# Substitutions in a minibinder against pyridoxamine 5'-phosphate oxidase

The target was pyridoxamine 5'-phosphate oxidase from Amycolatopsis.

Target sequence: MNEDDLRIVTDIARDVRIAMITSGNPDGKLTSHPMTTQQVDFDGTAWFFVSKDADLVRNIAHDNQVNIAYSGSGSWLSLSGTGLVVDDDERKKELWNELVEAWFPDGSDDPNVVLLKVNADSAEYWSSPGGKPRALFEMAKARLTGKEPNPGHNDTVTL

Starting binder sequence: GSSSGSGSLLTPEQRKALYELLAAEMAARKRDAEARLAQVPEDDPTIRALYKLEIAQYEQIAAGFREAANGGKPPSSSMSFDYTDFVRRYLQ

Backbone model:
């Protein structure tokens, strides 16, 4: 791999945003899966790629309540809301990128890959002293509160 | 190029390198969280629990990327957490 290619994949890896998505199965067991966040719209909607045969998809068919958690650099964000599985080939191609392909190496035409739309209806965040929120946290914070988080602060917002 | 109809953006070599770098990035984030946890007072159990959870997440995610780099299952198929185990670590 040449030097330019190495730089590109290094930058992708350094900037990766991984969410933990939690859902409940019919037995009441909670499970979490790491997923890379594709897009968060200003209306509190988050988009993810998921496999049709994932436990998450079966769980959402049973109970569409989900939680999305982000963490890093002394900051934590918890979004609660509802999930909807969306099978939309056009939107899959629009959102597809190299990081998504690392998660789903069979490509954007893989029929097992669908979208998950999560509408967040509340958020809670925590900061520690010296915490440095990532860009996603800043966008979610501005959408939800309009305030900068203080170090050691906890806040909950209803959307 | 000519394979854009399939949606493939990475060569096998680039994908393997990305997995290795993702594993290394998760390991680095784990070490940073561990260093930060060491500075958190014992009378702040919420922040301490959040770091412990973050550390456990990074450890498992790094392992998943290393498996993918070595020809194992892709991350979408290889990574899942038992939330019960997750919560036990969080509640210490």
């Amino acid at each position: 791999m040449n030097e330019d290619d190495l730089r590109i994949v290094t930058d992708i890896a350094r900037d990766v945003r991984i969410a933990m998505i939690t859902s409940g199965n019919p037995d009441g067991k909670l499970t979490s899966h790491p997923m890379t966040t594709q897009q968060v719209d200003f209306d509190g909607t988050a988009w993810f790629f998921v496999s049709k045969d994932a436990d998450l998809v079966r769980n959402i068919a049973h109970d569409n309540q989900v939680n999305i958690a982000y963490s890093g650099s002394g900051s934590w964000l918890s979004l609660s809301g509802t999930g909807l599985v969306v099978d939309d080939d056009e939107r899959k191609k629009e959102l597809w990128n190299e990081l998504v392909e690392a998660w789903f190496p069979d490509g954007s035409d893989d029929p097992n890959v669908v979208l998950l739309k999560v509408n967040a209806d509340s958020a809670e965040y925590w900061s520690s002293p010296g915490g440095k929120p990532r860009a996603l946290f800043e966008m979610a914070k501005a959408r939800l509160t309009g305030k900068e988080p203080n170090p050691g602060h906890n806040d909950t917002v209803t959307l | 190029g000519s394979s854009s109809g399939s949606g493939s953006l990475l060569t096998p070599e680039q994908r393997k390198a990305l997995y290795e770098l993702l594993a290394a990035e998760m390991a680095a984030r784990k070490r940073d969280a561990e260093a930060r946890l060491a500075q958190v007072p014992e009378d702040d159990p919420t922040i301490r629990a959040l770091y412990k959870l973050e550390i456990a997440q990074y450890e498992q995610i790094a392992a998943g990327f290393r498996e993918a780099a070595n020809g194992g299952k892709p991350p979408s198929s290889s990574m899942s957490f038992d939330y019960t185990d997750f919560v036990r670590r969080y509640l210490q």

Every structure and effect described here was computed rather than measured.

## Y19R+S76A

As a result of Y19R+S76A, predicted affinity rose, and this mutant replaced the starting design as the reference. In the binder's first helix, Arg19 kept the tyrosine's packing and hydrogen bond with target Ala102. Ala76, in a loop, still lay against target Trp103 and Phe104 but lacked the serine's hydrogen bonds to Trp103. These contacts did not explain the gain, and neither substitution could be credited alone.

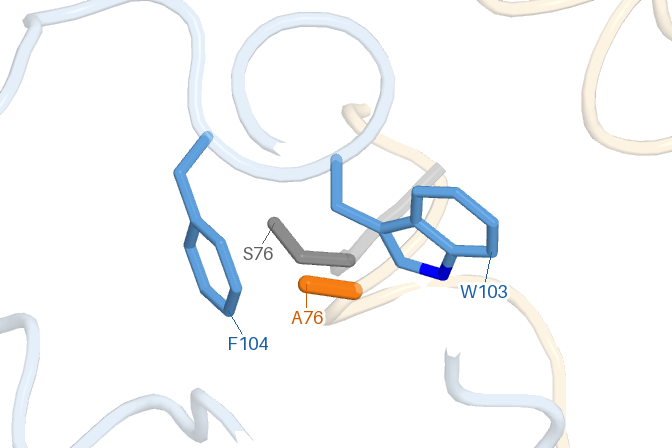
S76A beside target Trp103 and Phe104, with the old side chain gray, the new one orange and target residues blue. Dashes in these pictures mark polar contacts in a single prediction; some don't hold up in repeat predictions, and the text doesn't count them.

## Q14N+R15A

The Q14N+R15A mutant's modelled binding fell far below the reference's. In the first helix, Gln14 had touched target Met1 and hydrogen-bonded to Asp5, which the shorter asparagine hardly reached. Arg15 had formed a salt bridge with target Glu101 and a hydrogen bond to the Pro105 backbone, and alanine supplied neither. Both positions probably needed their reach.

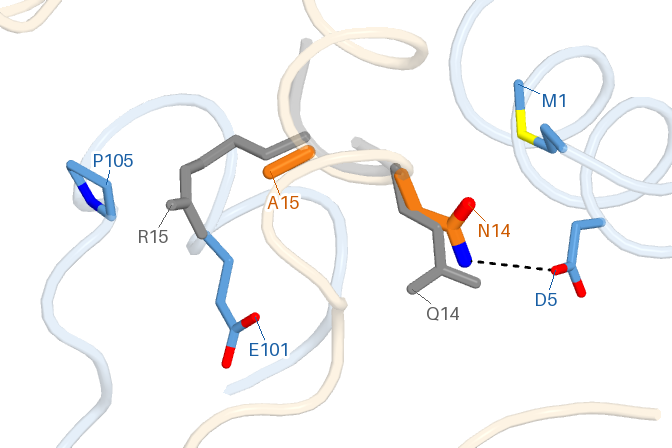
Q14N and R15A with target Met1, Asp5, Glu101 and Pro105.

## R29K+Y83F

I read R29K+Y83F as a large loss for predicted binding. Arg29, in the first helix, had hydrogen-bonded to the backbone of target Arg14 and Val16, whereas lysine only grazed Val16. Lysine keeps the charge but lacks arginine's broad array of hydrogen-bond donors, which may have mattered. In the third helix, Phe83 rested on target Ser32 instead of Thr22.

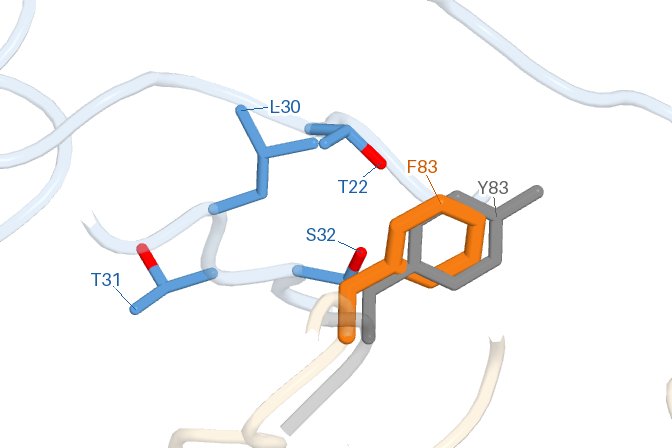
Y83F with target Thr22, Leu30, Thr31 and Ser32.

## R15K+L18I+R36M+I47L

According to the model, R15K+L18I+R36M+I47L sharply decreased binding. In the reference, Arg15 had paired with target Glu101, Leu18 had nestled among target Val9, Ile12, Ala13 and Ala102, Arg36 had touched target Ser73, and Ile47 had leaned on target Trp76. The mutant could not be placed reliably on the target, so there were no new contacts to identify the costly substitution.

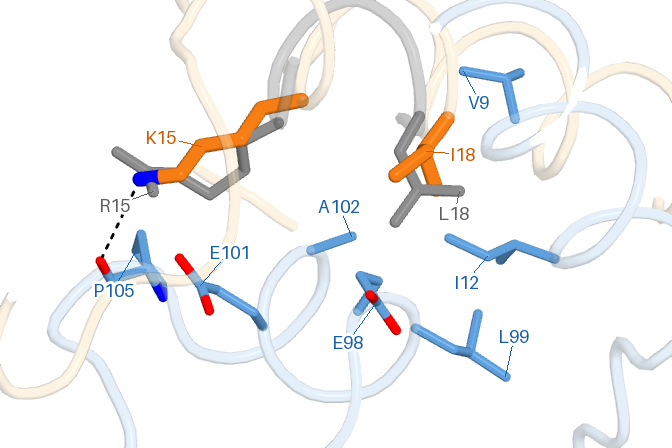
L18I and R15K with target Val9, Ile12, Glu101, Ala102 and Pro105.

## Y83L

With Y83L, computed affinity increased, and the mutant became the reference. Leu83 kept the tyrosine's contact with target Thr22 and added both packing and a backbone-to-backbone hydrogen bond with target Leu30. Next door, binder Asp82 gained a salt bridge to target Lys29. The smaller side chain probably let this segment settle against the target's strand, outweighing the loss of the salt bridge at binder Arg15.

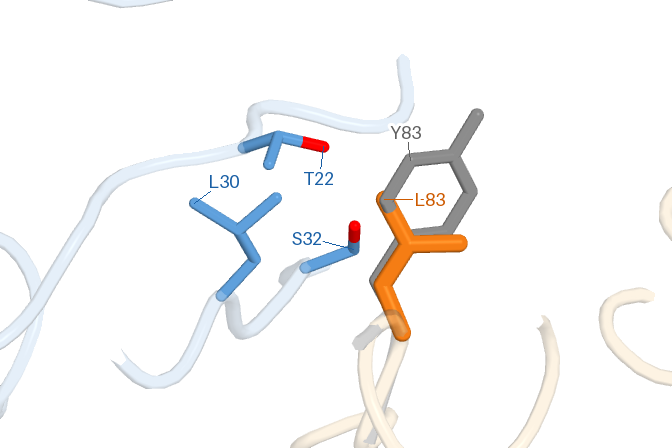
Y83L with target Thr22, Leu30 and Ser32.

## Q14E+L83R

The Q14E+L83R mutant was predicted to bind far less well than the reference. Glu14 put a negative charge beside target Asp5, where glutamine had made a hydrogen bond. Arg83 lost all of the leucine's steady contacts, and binder Phe81 lost its backbone pairing with target Ser32. Charge repulsion, a loosened strand contact or both could have been responsible.

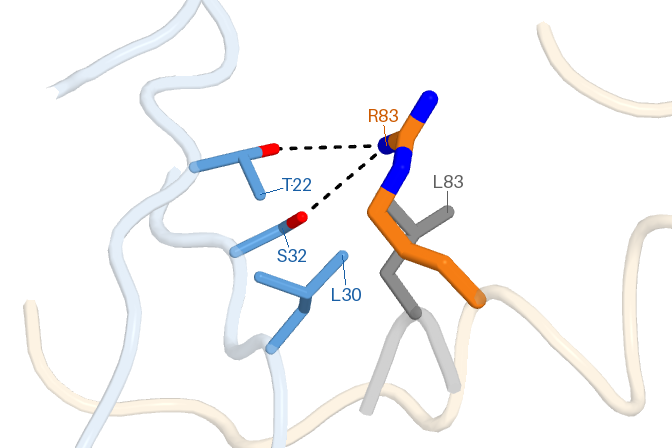
L83R with target Thr22, Leu30 and Ser32.

## P74N

To my eye, P74N was a gain for predicted binding, and it was carried into the reference. Pro74, in the loop after the second helix, had only brushed target Trp103. Asn74 lay against target Phe104, while binder Ala76 gave up its contact with that ring. A small polar residue may have fitted the loop better, though this exchange of contacts was a thin explanation.

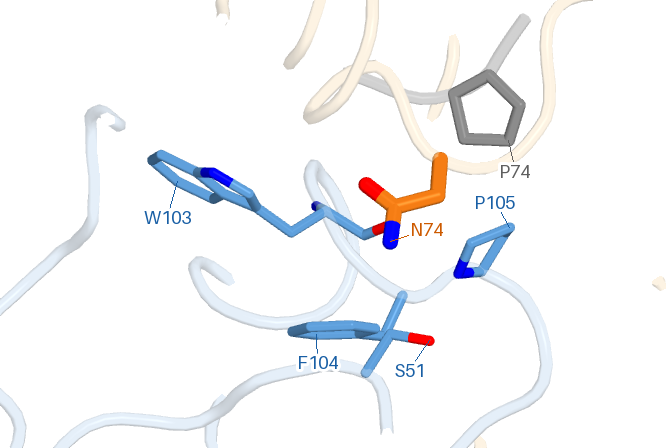
P74N with target Trp103, Phe104 and Pro105.

## L50F+E54H

In the model, L50F+E54H greatly weakened binding. Both positions lay in the second helix. Leu50 had touched target Trp76 and Trp126, while the bulkier phenylalanine traded Trp126 for Pro133. His54 hydrogen-bonded to target Ser71 in place of the glutamate's bond to Trp76. A carboxylate is a good acceptor for a tryptophan's ring NH, so the original pair plausibly suited this patch better.

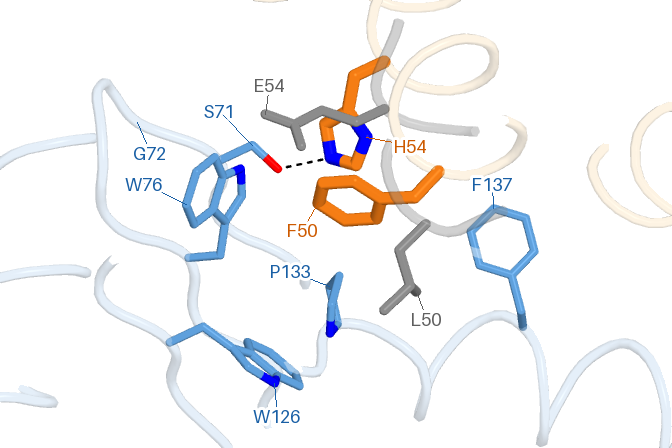
L50F and E54H with target Ser71, Trp76, Trp126 and Pro133.

## D82E

As a result of D82E, predicted affinity dropped. Asp82, just before the third helix, had formed a salt bridge with target Lys29, but glutamate merely rested against that lysine. Binder Thr84 also lost its backbone hydrogen bond with target Leu30. With the charge unchanged, one extra methylene apparently upset the local geometry.

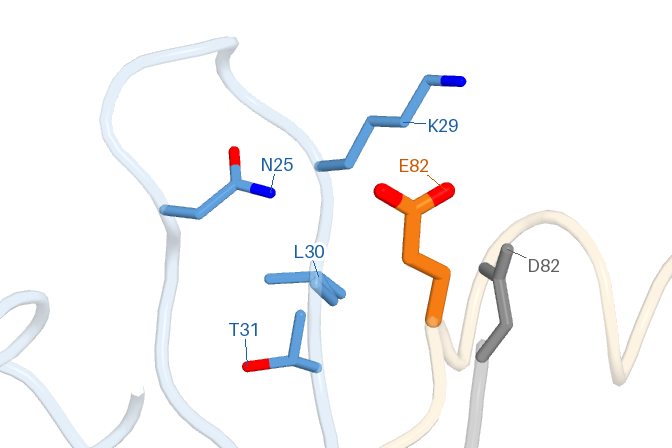
D82E with target Lys29, Leu30 and Thr31.

## A76S+L83F

The A76S+L83F mutant's computed binding fell short of the reference's. Ala76 had no steady contact by this point, and serine restored a hydrogen bond to the target's Trp103 backbone and packing on Phe104. Phe83 kept both of the leucine's interactions with target Leu30. Binder Arg29 and Met79 lost some packing, but the substituted positions showed no clear cause. An added hydrogen bond did not guarantee a better prediction.

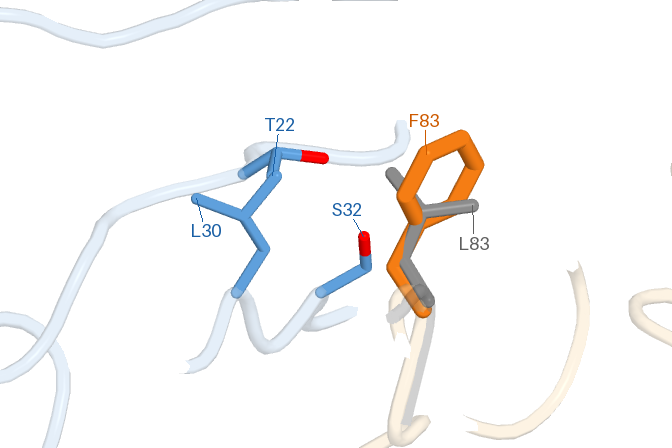
L83F with target Thr22, Leu30 and Ser32.

## G7Y+R15H+R36T+L83H

I took G7Y+R15H+R36T+L83H to be a major setback for predicted binding. Tyr7, in the opening loop, skimmed the target as the glycine had. His15 hydrogen-bonded to target Glu101 but lacked the arginine's bond to the Pro105 backbone, and Thr36 no longer reached target Ser73. His83 bonded to target Ser32 and lost the backbone pairing with Leu30. Several of these losses may have added up.

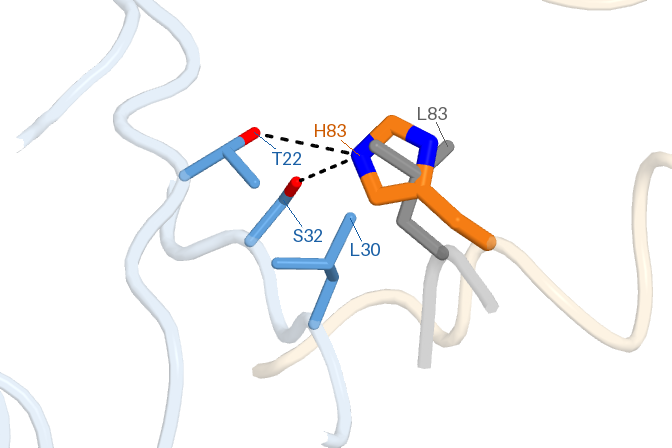
L83H with target Thr22, Leu30 and Ser32.

## N74M

According to the model, N74M decreased binding markedly. Methionine lay on target Trp103 rather than Phe104, and in the first helix binder Glu13 and Arg15 lost contacts with target Met1 and Glu101, respectively. Proline had also sat nearer Trp103, so the long hydrophobic side chain may have drawn the loop into a less favorable position.

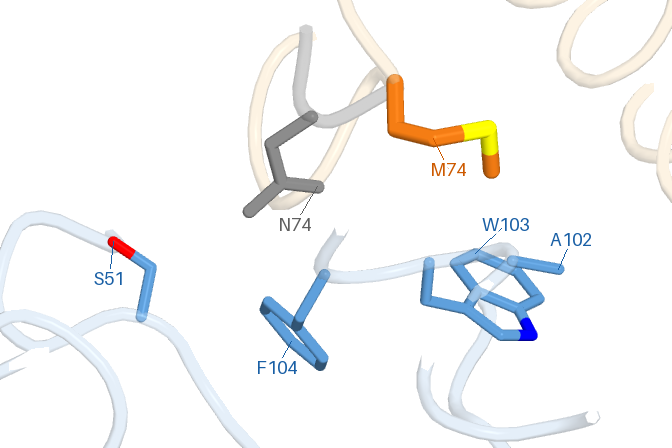
N74M with target Ala102, Trp103 and Phe104.

## L21M+E54L

With L21M+E54L, computed affinity declined. Leu21, in the first helix, had fitted against target Val9 and Thr10, where the more flexible methionine found no lasting contact. Leu54 still touched target Ser71 but could not hydrogen-bond to Trp76. Both replacements tried for Glu54 lost that bond, which hinted at its value, although neither was tested alone.

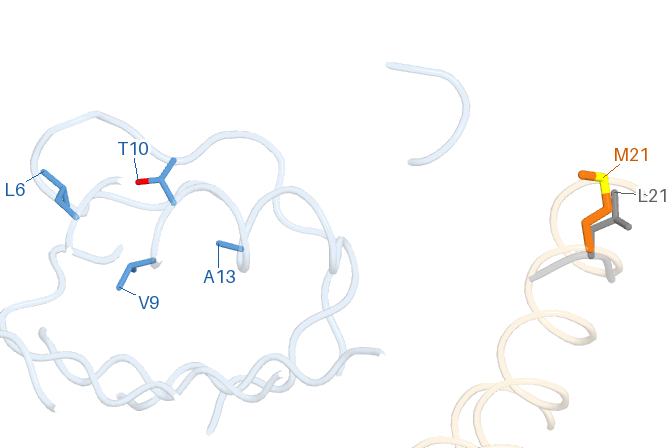
L21M with target Leu6, Val9, Thr10 and Ala13.

## Y58A

The Y58A mutant was expected to bind less well than the reference. From the second helix, Tyr58 had hydrogen-bonded to the backbone of target Ser71, and alanine made no steady contact. This single substitution suggested that the tyrosine's reach, bulk or hydroxyl was useful, without distinguishing among them.

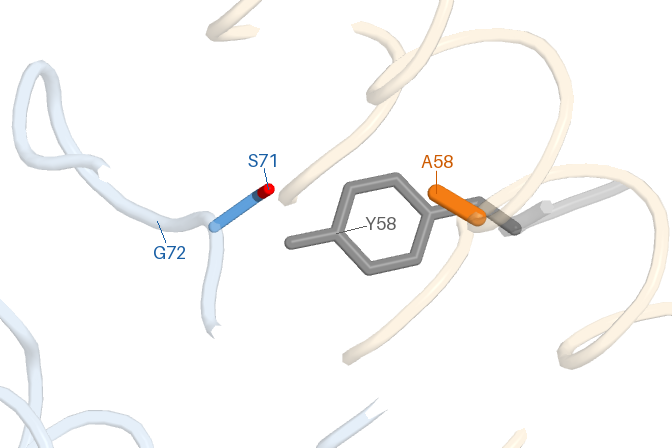
Y58A with target Ser71 and Gly72.

## Y51H

As I saw it, Y51H was a loss for predicted binding. Tyr51, also in the second helix, had covered target Gly74 and Trp76 and hydrogen-bonded to Ser128. Histidine retained only the Trp76 contact, probably because its smaller ring could not span the same surface.

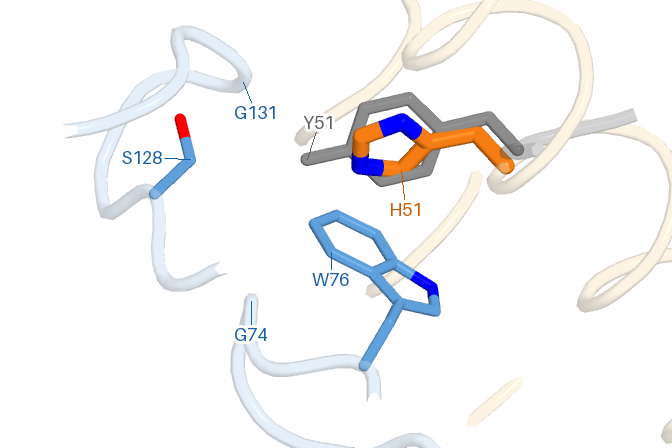
Y51H with target Gly74, Trp76 and Ser128.

## S3E+P45R+S77R+S80T

The model indicated that S3E+P45R+S77R+S80T increased binding, and this mutant became the reference. Positions 3, in the opening loop, and 45, in the second helix, had no steady target contact before or after. In the later loop, Arg77 formed a salt bridge with target Asp53, where serine had held nothing. Thr80 kept the serine's hydrogen bond to target His33 and, with its extra methyl group, added packing against Thr31 and His33. These two were the likeliest contributors, but neither was isolated. Binder Arg15 also regained its salt bridge, while Tyr51 lost its hydrogen bond.

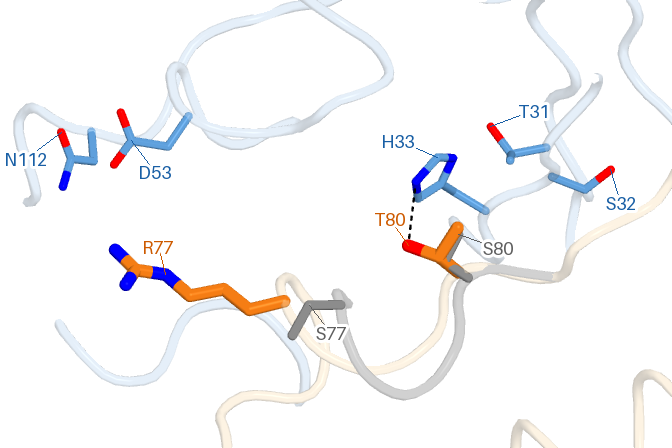
S80T and S77R with target Thr31, His33 and Asp53.

## S8K+L18R+Q57L+F65I

As a result of S8K+L18R+Q57L+F65I, predicted affinity fell steeply. Arg18 formed a salt bridge with target Glu98 but abandoned the leucine's hydrophobic cluster of Val9, Ile12, Ala13 and Ala102, probably a poor exchange. In the second helix, Ile65 kept target Trp103 but lost Ala102, and Leu57 touched target Met20 as the glutamine had. Lys8 met target Asp106, which serine had only grazed.

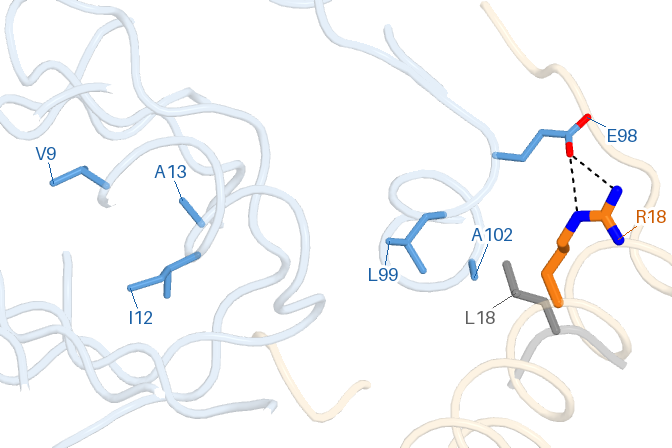
L18R with target Val9, Ile12, Ala13, Glu98 and Ala102.

## E13Y+L18N+R19Y+L83F

The E13Y+L18N+R19Y+L83F mutant's modelled binding trailed the reference's by a wide margin. Tyr13 lost the glutamate's hold on target Met1, and the small, polar Asn18 gave up the leucine's hydrophobic packing. Tyr19 matched the arginine's contacts with target Ala102, while Phe83 lost the backbone bond to target Leu30. Leu18 again looked important, though it had only ever been replaced in combination.

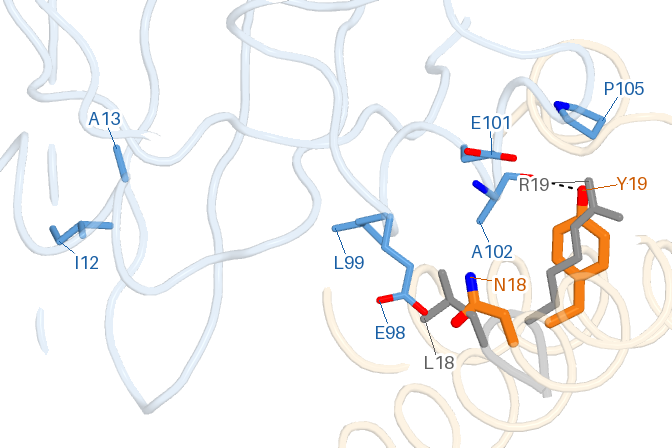
L18N and R19Y with target Ile12, Ala13, Glu98 and Ala102.

## The final design and what the target favored

The best design carried S3E+Y19R+P45R+P74N+S76A+S77R+S80T+Y83L. It had a confidently modelled interface and was predicted to bind far better than the starting design.

Final binder sequence: GSESGSGSLLTPEQRKALRELLAAEMAARKRDAEARLAQVPEDDRTIRALYKLEIAQYEQIAAGFREAANGGKNPARSMTFDLTDFVRRYLQ

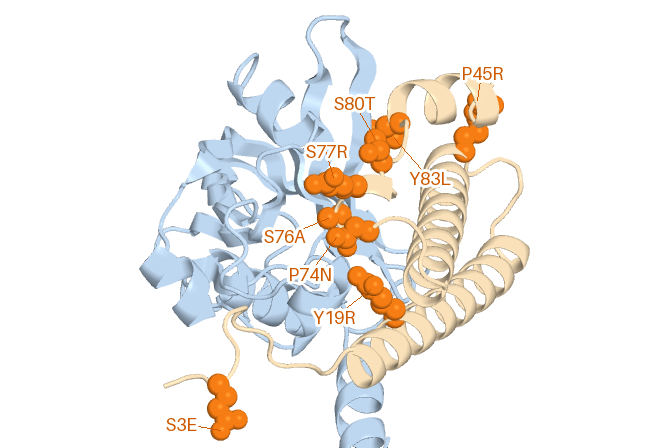
The whole final complex, with the target pale blue, the binder pale orange and side chains that differ from the start as orange spheres.

Along the binder's first helix, the predictions favored leucines at 18 and 21 against the target's helical surface around Val9. Around them, they favored long polar side chains: Gln14 toward target Asp5, Arg15 toward target Glu101, and Arg29 toward the target's Arg14 and Val16 backbone. This evidence came from combined substitutions, so it was less certain for any one position.

In the second helix, they favored Leu50, Tyr51 and the hydrogen-bond acceptor Glu54 around target Trp76, with Phe65 against target Ala102 and Trp103. Single substitutions supported tyrosine at 51 and 58, although their hydrogen bonds were absent from the final model.

Further along, single substitutions favored a small polar Asn74, despite its lack of steady contact in the final model, a short acidic Asp82 beside target Lys29, and a compact hydrophobic Leu83 against target Leu30. Arg77 and Thr80 were favored as part of a group. Binder residues 81, 83 and 84 paired their backbones with the target's strand at Ser32 and Leu30, an arrangement that appeared worth preserving.

The predictions argued against polar or charged residues at 18, an acid at 14, shorter side chains at 15, 51 and 58, longer ones at 74 and 82, and aromatic or charged residues at 83. Even conservative swaps often accompanied weaker predicted binding, so a side chain's length and shape seemed to matter as much as its chemical class.